# Fitting a minibinder to a cell wall-binding protein

How can a small protein cover a surface that mixes oily side chains with charged ones? This site, on a cell wall-binding protein from Alphaproteobacteria, sets leucines and tyrosines among arginines. Burying nonpolar surface is generally favorable, but taking water away from a charge is costly unless a polar partner replaces it.

The target, possibly one domain of the full protein: MSLRDRYEAAVRGLTDRVAALRCAGLPPEAIARTVHAERRRLALLYKSLTPEPYRSRIAARTIRVYGNPQGPSIAFLRAQGKTWEAIIEGATRPGPPVGLDAEER

The starting binder, 68 residues with three helices: SEEDEGIEVTEEELVEWFETVLTQGYNPKDLPDRENDMELAREMAEEMMKDLKIAKRFVRLLMKALDQ

Nothing here is measured in a lab; the structures and the effects are all computer predictions. Mutations always refer to the binder, and each variant is built on and compared with the best design so far.

## Across the three helices

Does predicted binding go up, go down or stay flat after L31K? Up, and the mutation is kept. In binder helix 2, Leu31 only grazes target Tyr66, Pro72, Phe76, Leu77 and Gln80, and Lys31 has no stable partner. The binder shifts, however: its Thr20 gains a hydrogen bond to target Arg4, and its Leu62 meets target Tyr46. The benefit may come from this repositioning.

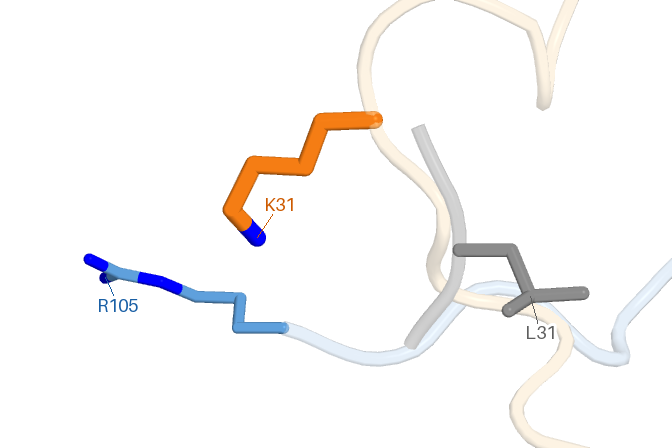
L31K near target Arg105, with the old side chain gray, the new one orange and the target blue. Here and below, any dashes link polar atoms that lie close in one sampled model; the discussion ignores those that don't recur across predictions.

How would F18D change engagement with the target? It is predicted to weaken greatly. Binder Phe18, in helix 1, rests against target Tyr54 and Ile58, whereas the aspartate variant has no reliable placement. A short, charged side chain is probably a poor substitute for a ring on this nonpolar patch.

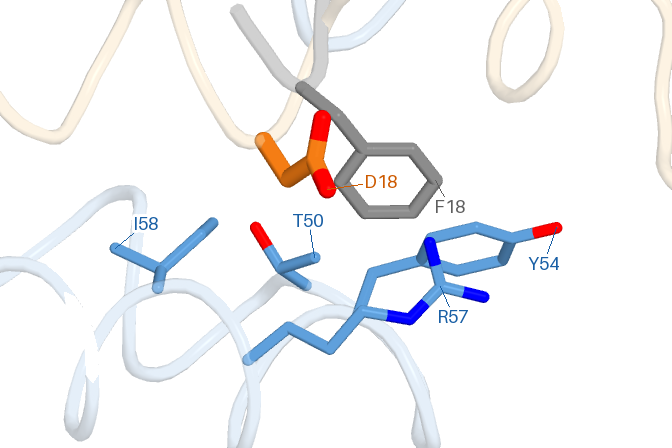
F18D with target Thr50, Tyr54, Arg57 and Ile58.

Is the R34D variant a tighter or a looser binder? Looser, by prediction. Binder Arg34, in helix 2, just brushes target Ala102, and Asp34 holds nothing steadily. Binder Glu16 and Thr20 lose contacts with target Arg4, so the effect may be indirect.

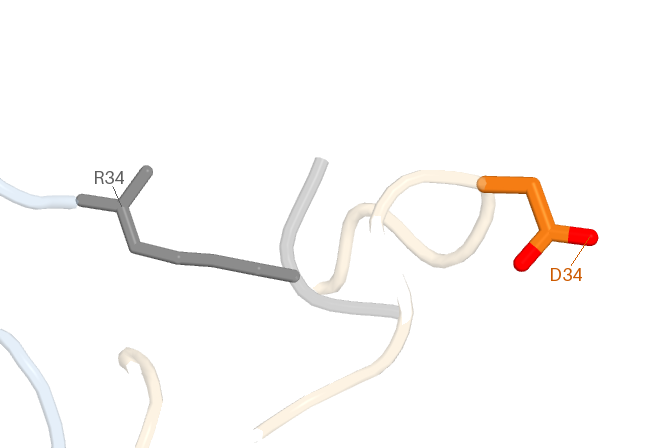
R34D, with no target residue close enough to draw.

How does the L66D variant bind compared with the best design so far? Far more weakly, as modelled. In helix 3, binder Leu66 lies against target Arg6 and Tyr7, while Asp66 retains only the arginine. An opposite charge nearby apparently cannot make up for the lost nonpolar cover.

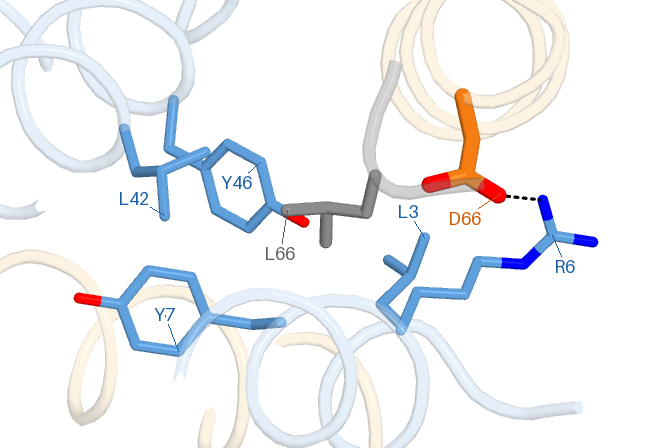
L66D with target Leu3, Arg6, Tyr7, Leu42 and Tyr46.

## The nonpolar face

Does the W17I/E19M/V21A variant hold the target more tightly? The prediction says yes, and these helix 1 mutations are carried forward. Binder Ile17 keeps the tryptophan's contacts with target Leu3 and Tyr46 but gives up Tyr7. Position 19 moves from target Val98 to Pro97, and binder Ala21 keeps target Ile58 while releasing Tyr46 and Lys47. Smaller side chains may let the helix settle, since binder Thr20 now reaches target Tyr46, but no single mutation can take the credit.

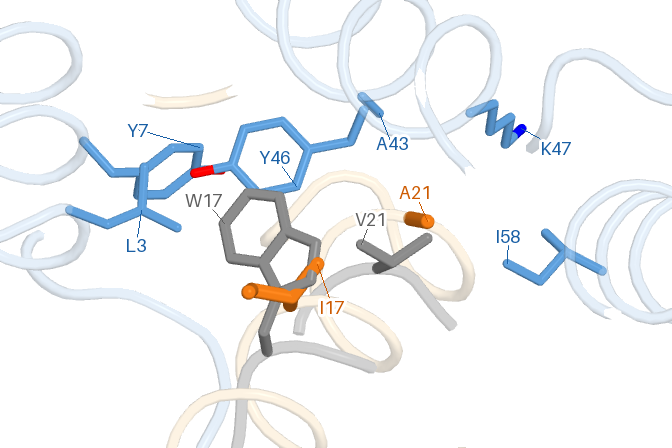
W17I/V21A with target Leu3, Tyr7, Tyr46, Lys47 and Ile58.

What does E16M/T23W/M44Q do to binding? It severely impairs predicted binding. Binder Glu16 forms a salt bridge with target Arg4, and binder Met44, in helix 2, nestles against target Tyr54, Arg57 and Ile58. Neither replacement keeps a lasting contact, position 23 has none before or after, and the pose shifts. Either loss could matter.

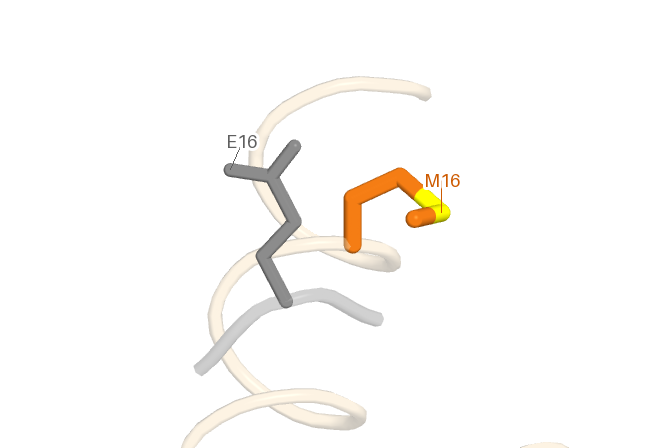
E16M, with no target residue near enough to show.

Is computed binding up, down or flat after M44K/E47M/F58I? Sharply down. The variant has no dependable pose, so only the old contacts offer clues. It puts a charge in place of binder Met44, removes the salt bridge from binder Glu47 to target Arg57, and takes away the helix 3 ring that covers target Leu49, Thr50 and Pro51. Their separate costs are unknown.

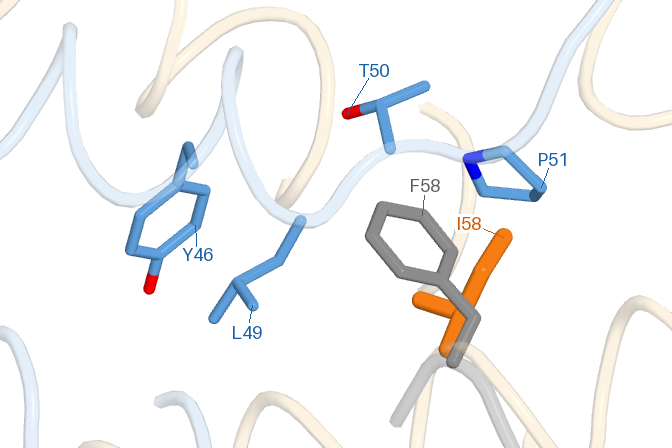
F58I with target Tyr46, Leu49, Thr50 and Pro51.

How would R34K/L62F alter engagement? It is expected to become much weaker. Binder Lys34 meets target Val98, and Phe62 in binder helix 3 touches the same target residues as the leucine: Leu3, Tyr46 and Leu49. Elsewhere, the salt bridge to target Arg4 disappears. The bulkier ring may fit poorly, though its effect is not isolated.

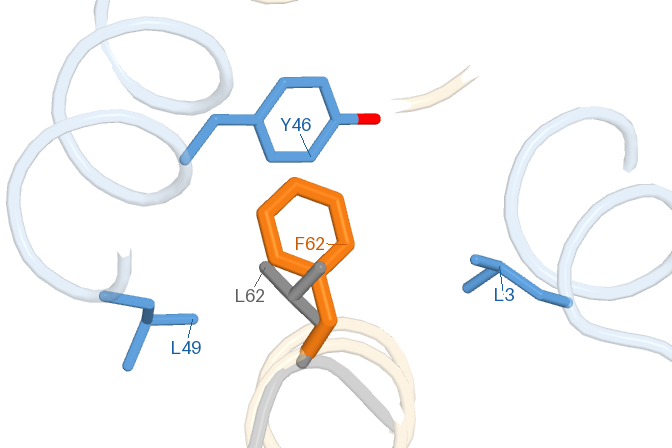
L62F with target Leu3, Tyr46 and Leu49.

## Around target Tyr7 and Tyr46

Is T20S/D33N/D37K tighter or looser than the best design so far? Much looser, in the prediction. Binder Ser20 gains hydrogen bonds, including one to target Tyr7, but leaves Tyr46 as the pose shifts. In helix 2, binder positions 33 and 37 both lose their salt bridges to target Arg61. Removing both acids and adding a lysine plausibly suits that arginine badly, but the serine may contribute too.

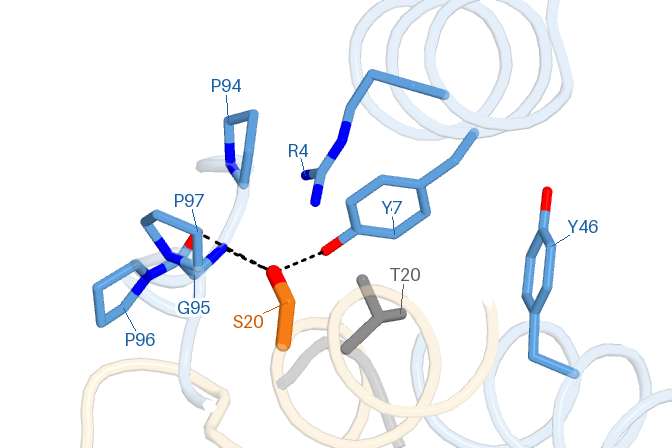
T20S with target Arg4, Tyr7, Tyr46 and Pro94 through Pro97.

How does the I17L variant compare? Its modelled binding is far weaker. Both side chains touch target Leu3 and Tyr46, so the contacts do not explain the drop. These isomers branch at different carbons, which suggests that shape matters here.

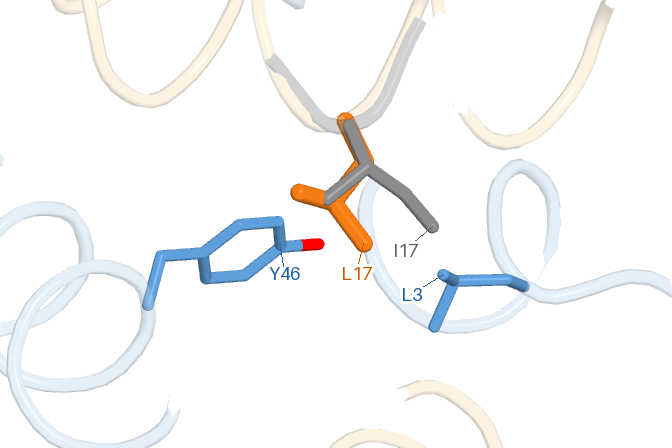
I17L with target Leu3 and Tyr46.

Does T20I/A21L grip the target more firmly? Seemingly not; its predicted grip loosens greatly. Binder Leu21 reaches beyond the alanine's contact with target Ile58 to Tyr46 and Lys47, while binder positions 17 and 20 both lose target Tyr46. The leucine may crowd out its neighbors, although this pair alone cannot establish that.

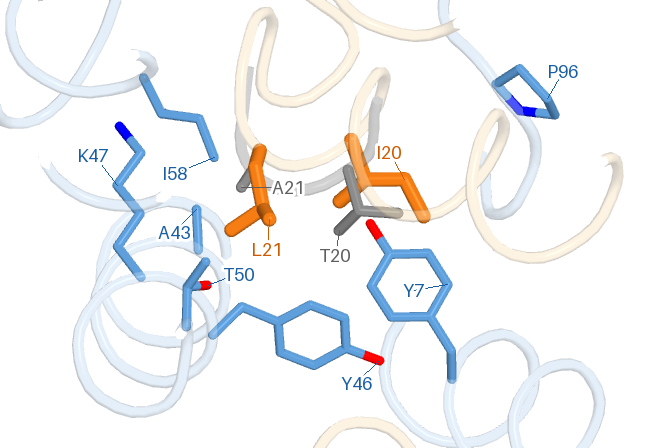
T20I/A21L with target Tyr7, Tyr46, Lys47 and Ile58.

## The flanks of the interface

What is the effect of V15I/L40Y/M63W? It impairs computed binding. Binder position 15 trades target Leu100 for Val98. Binder Tyr40 and Trp63 keep their predecessors' partners and add hydrogen bonds to the target backbone at Arg57 and Met1, respectively. Yet binder Asp33 loses its bonds to target Arg61, so fitting the larger side chains may cost more than it returns.

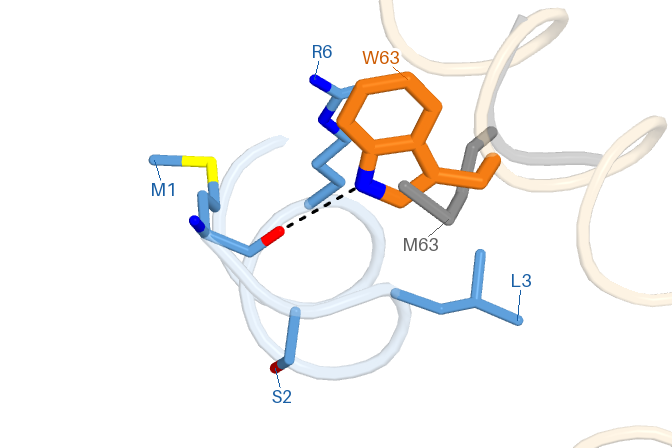
M63W with target Met1, Ser2, Leu3 and Arg6.

Does predicted binding rise, fall or stay flat after K31L? It stays about flat, and the lysine is retained. Binder Lys31 by now has a hydrogen bond to target Tyr66, while the restored leucine leans on target Pro72. The lysine's earlier advantage seems to depend on the surrounding sequence.

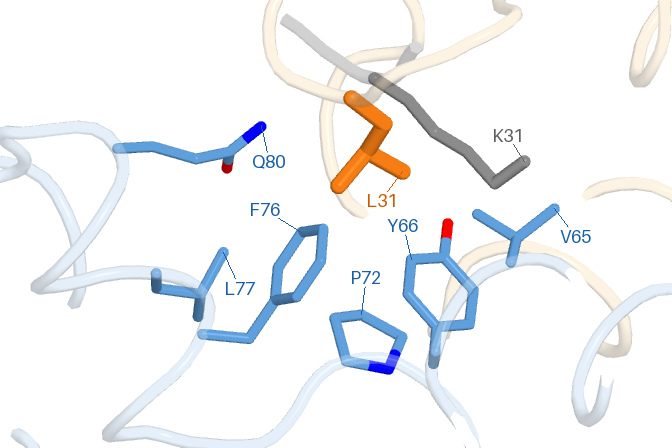
K31L with target Val65, Tyr66, Pro72, Phe76, Leu77 and Gln80.

How would R42Y/D67Q affect engagement? It weakens in the model. Binder Arg42, in helix 2, donates a hydrogen bond to the backbone of target Leu100, whereas the tyrosine rests on target Val98. In helix 3, binder Gln67 only skims target Arg6, where the aspartate makes a salt bridge. Either lost polar bond could be responsible.

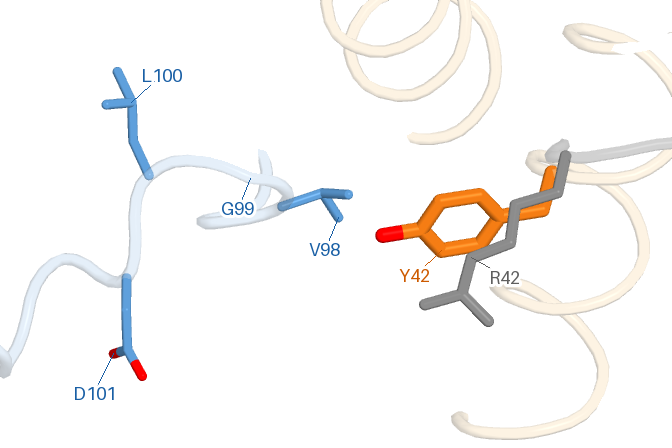
R42Y with target Val98, Gly99, Leu100 and Asp101.

## The binder's loop and its neighbors

Is the T20I variant tighter or looser? Neither; predicted affinity is about the same, and the threonine stays. Both side chains contact target Tyr7 and Tyr46, so the hydroxyl appears dispensable. This points to A21L, alone or in combination, as the likely trouble in T20I/A21L.

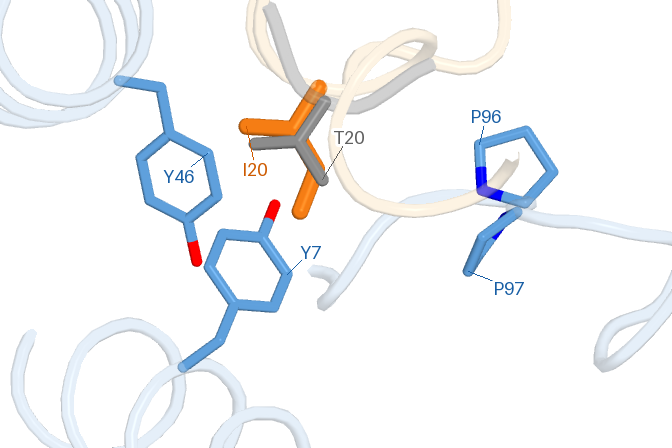
T20I with target Tyr7, Tyr46, Pro96 and Pro97.

How does G25V/N27T bind next to the best design so far? About equally, as computed, and it is not adopted. In the binder's loop, position 25 swaps a backbone hydrogen bond to target Arg39 for contact with Gly90, and position 27 lets go of target Arg93. Binder Tyr26 also leaves target His36, Pro72 and Leu77. The contacts do not explain why this costs so little.

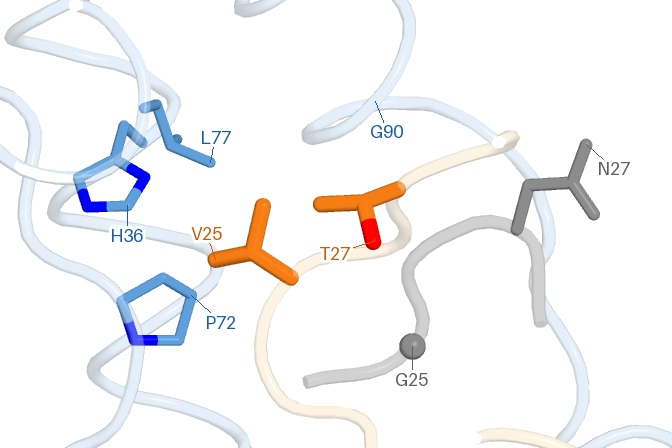
G25V/N27T with target His36, Pro72, Leu77 and Gly90.

Does N36G/D37N hold on more tightly? It is predicted to, and both helix 2 mutations are kept. Binder position 36 hardly meets target Arg61 either way, while binder Asn37 replaces a salt bridge to that arginine with a hydrogen bond. Binder Asp33 loses its salt bridge too, but binder Tyr26 and Pro28 gain contacts with target Tyr66 and Val65, respectively. Glycine's flexibility may help the loop settle, though neither mutation is tested alone.

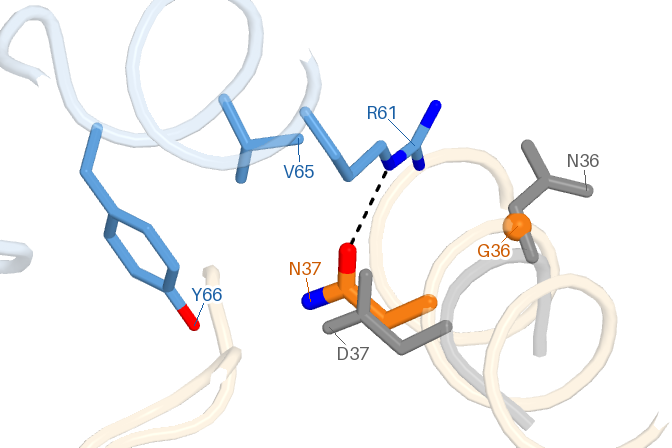
N36G/D37N with target Arg61, Val65 and Tyr66.

## The whole interface

The best design overall carries W17I/E19M/V21A/L31K/N36G/D37N. It ranks far above the start, with a confidently predicted interface.

Its sequence: SEEDEGIEVTEEELVEIFMTALTQGYNPKDKPDREGNMELAREMAEEMMKDLKIAKRFVRLLMKALDQ

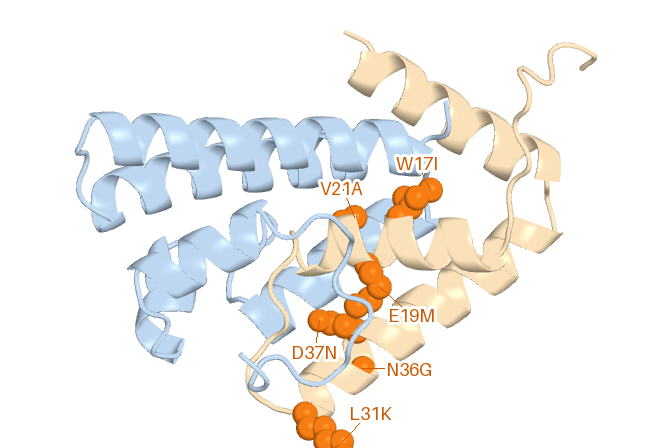
The final complex, with the target pale blue, the binder pale orange and side chains that differ from the start as orange spheres.

What does this target want? The predictions favor a closely fitted nonpolar center. Binder Ile17 and Leu62 cover target Leu3 and Tyr46, and binder Leu66 lies on target Arg6, Tyr7 and Tyr46. Binder Phe18 and Met44 share target Tyr54 and Ile58, while binder Phe58 covers target Leu49 through Pro51. Binder position 20 accepts threonine or isoleucine, and position 21 seems best kept small.

Around this center, the favored design gives the arginines polar partners: binder Glu16, Glu47 and Asp67 pair with target Arg4, Arg57 and Arg6, respectively. At target Arg61, hydrogen bonds from binder Asn37 and the Asp33 backbone appear sufficient. The binder's Gln24 and Tyr26 add hydrogen bonds and packing near target His36 and Pro72.

The predictions argue against aspartate at binder positions 18, 34 and 66, and against leucine at 17. Less certainly, because the mutations come in groups, they discourage extra bulk at 21 or 62, polar replacements at 44 and lysine at 37.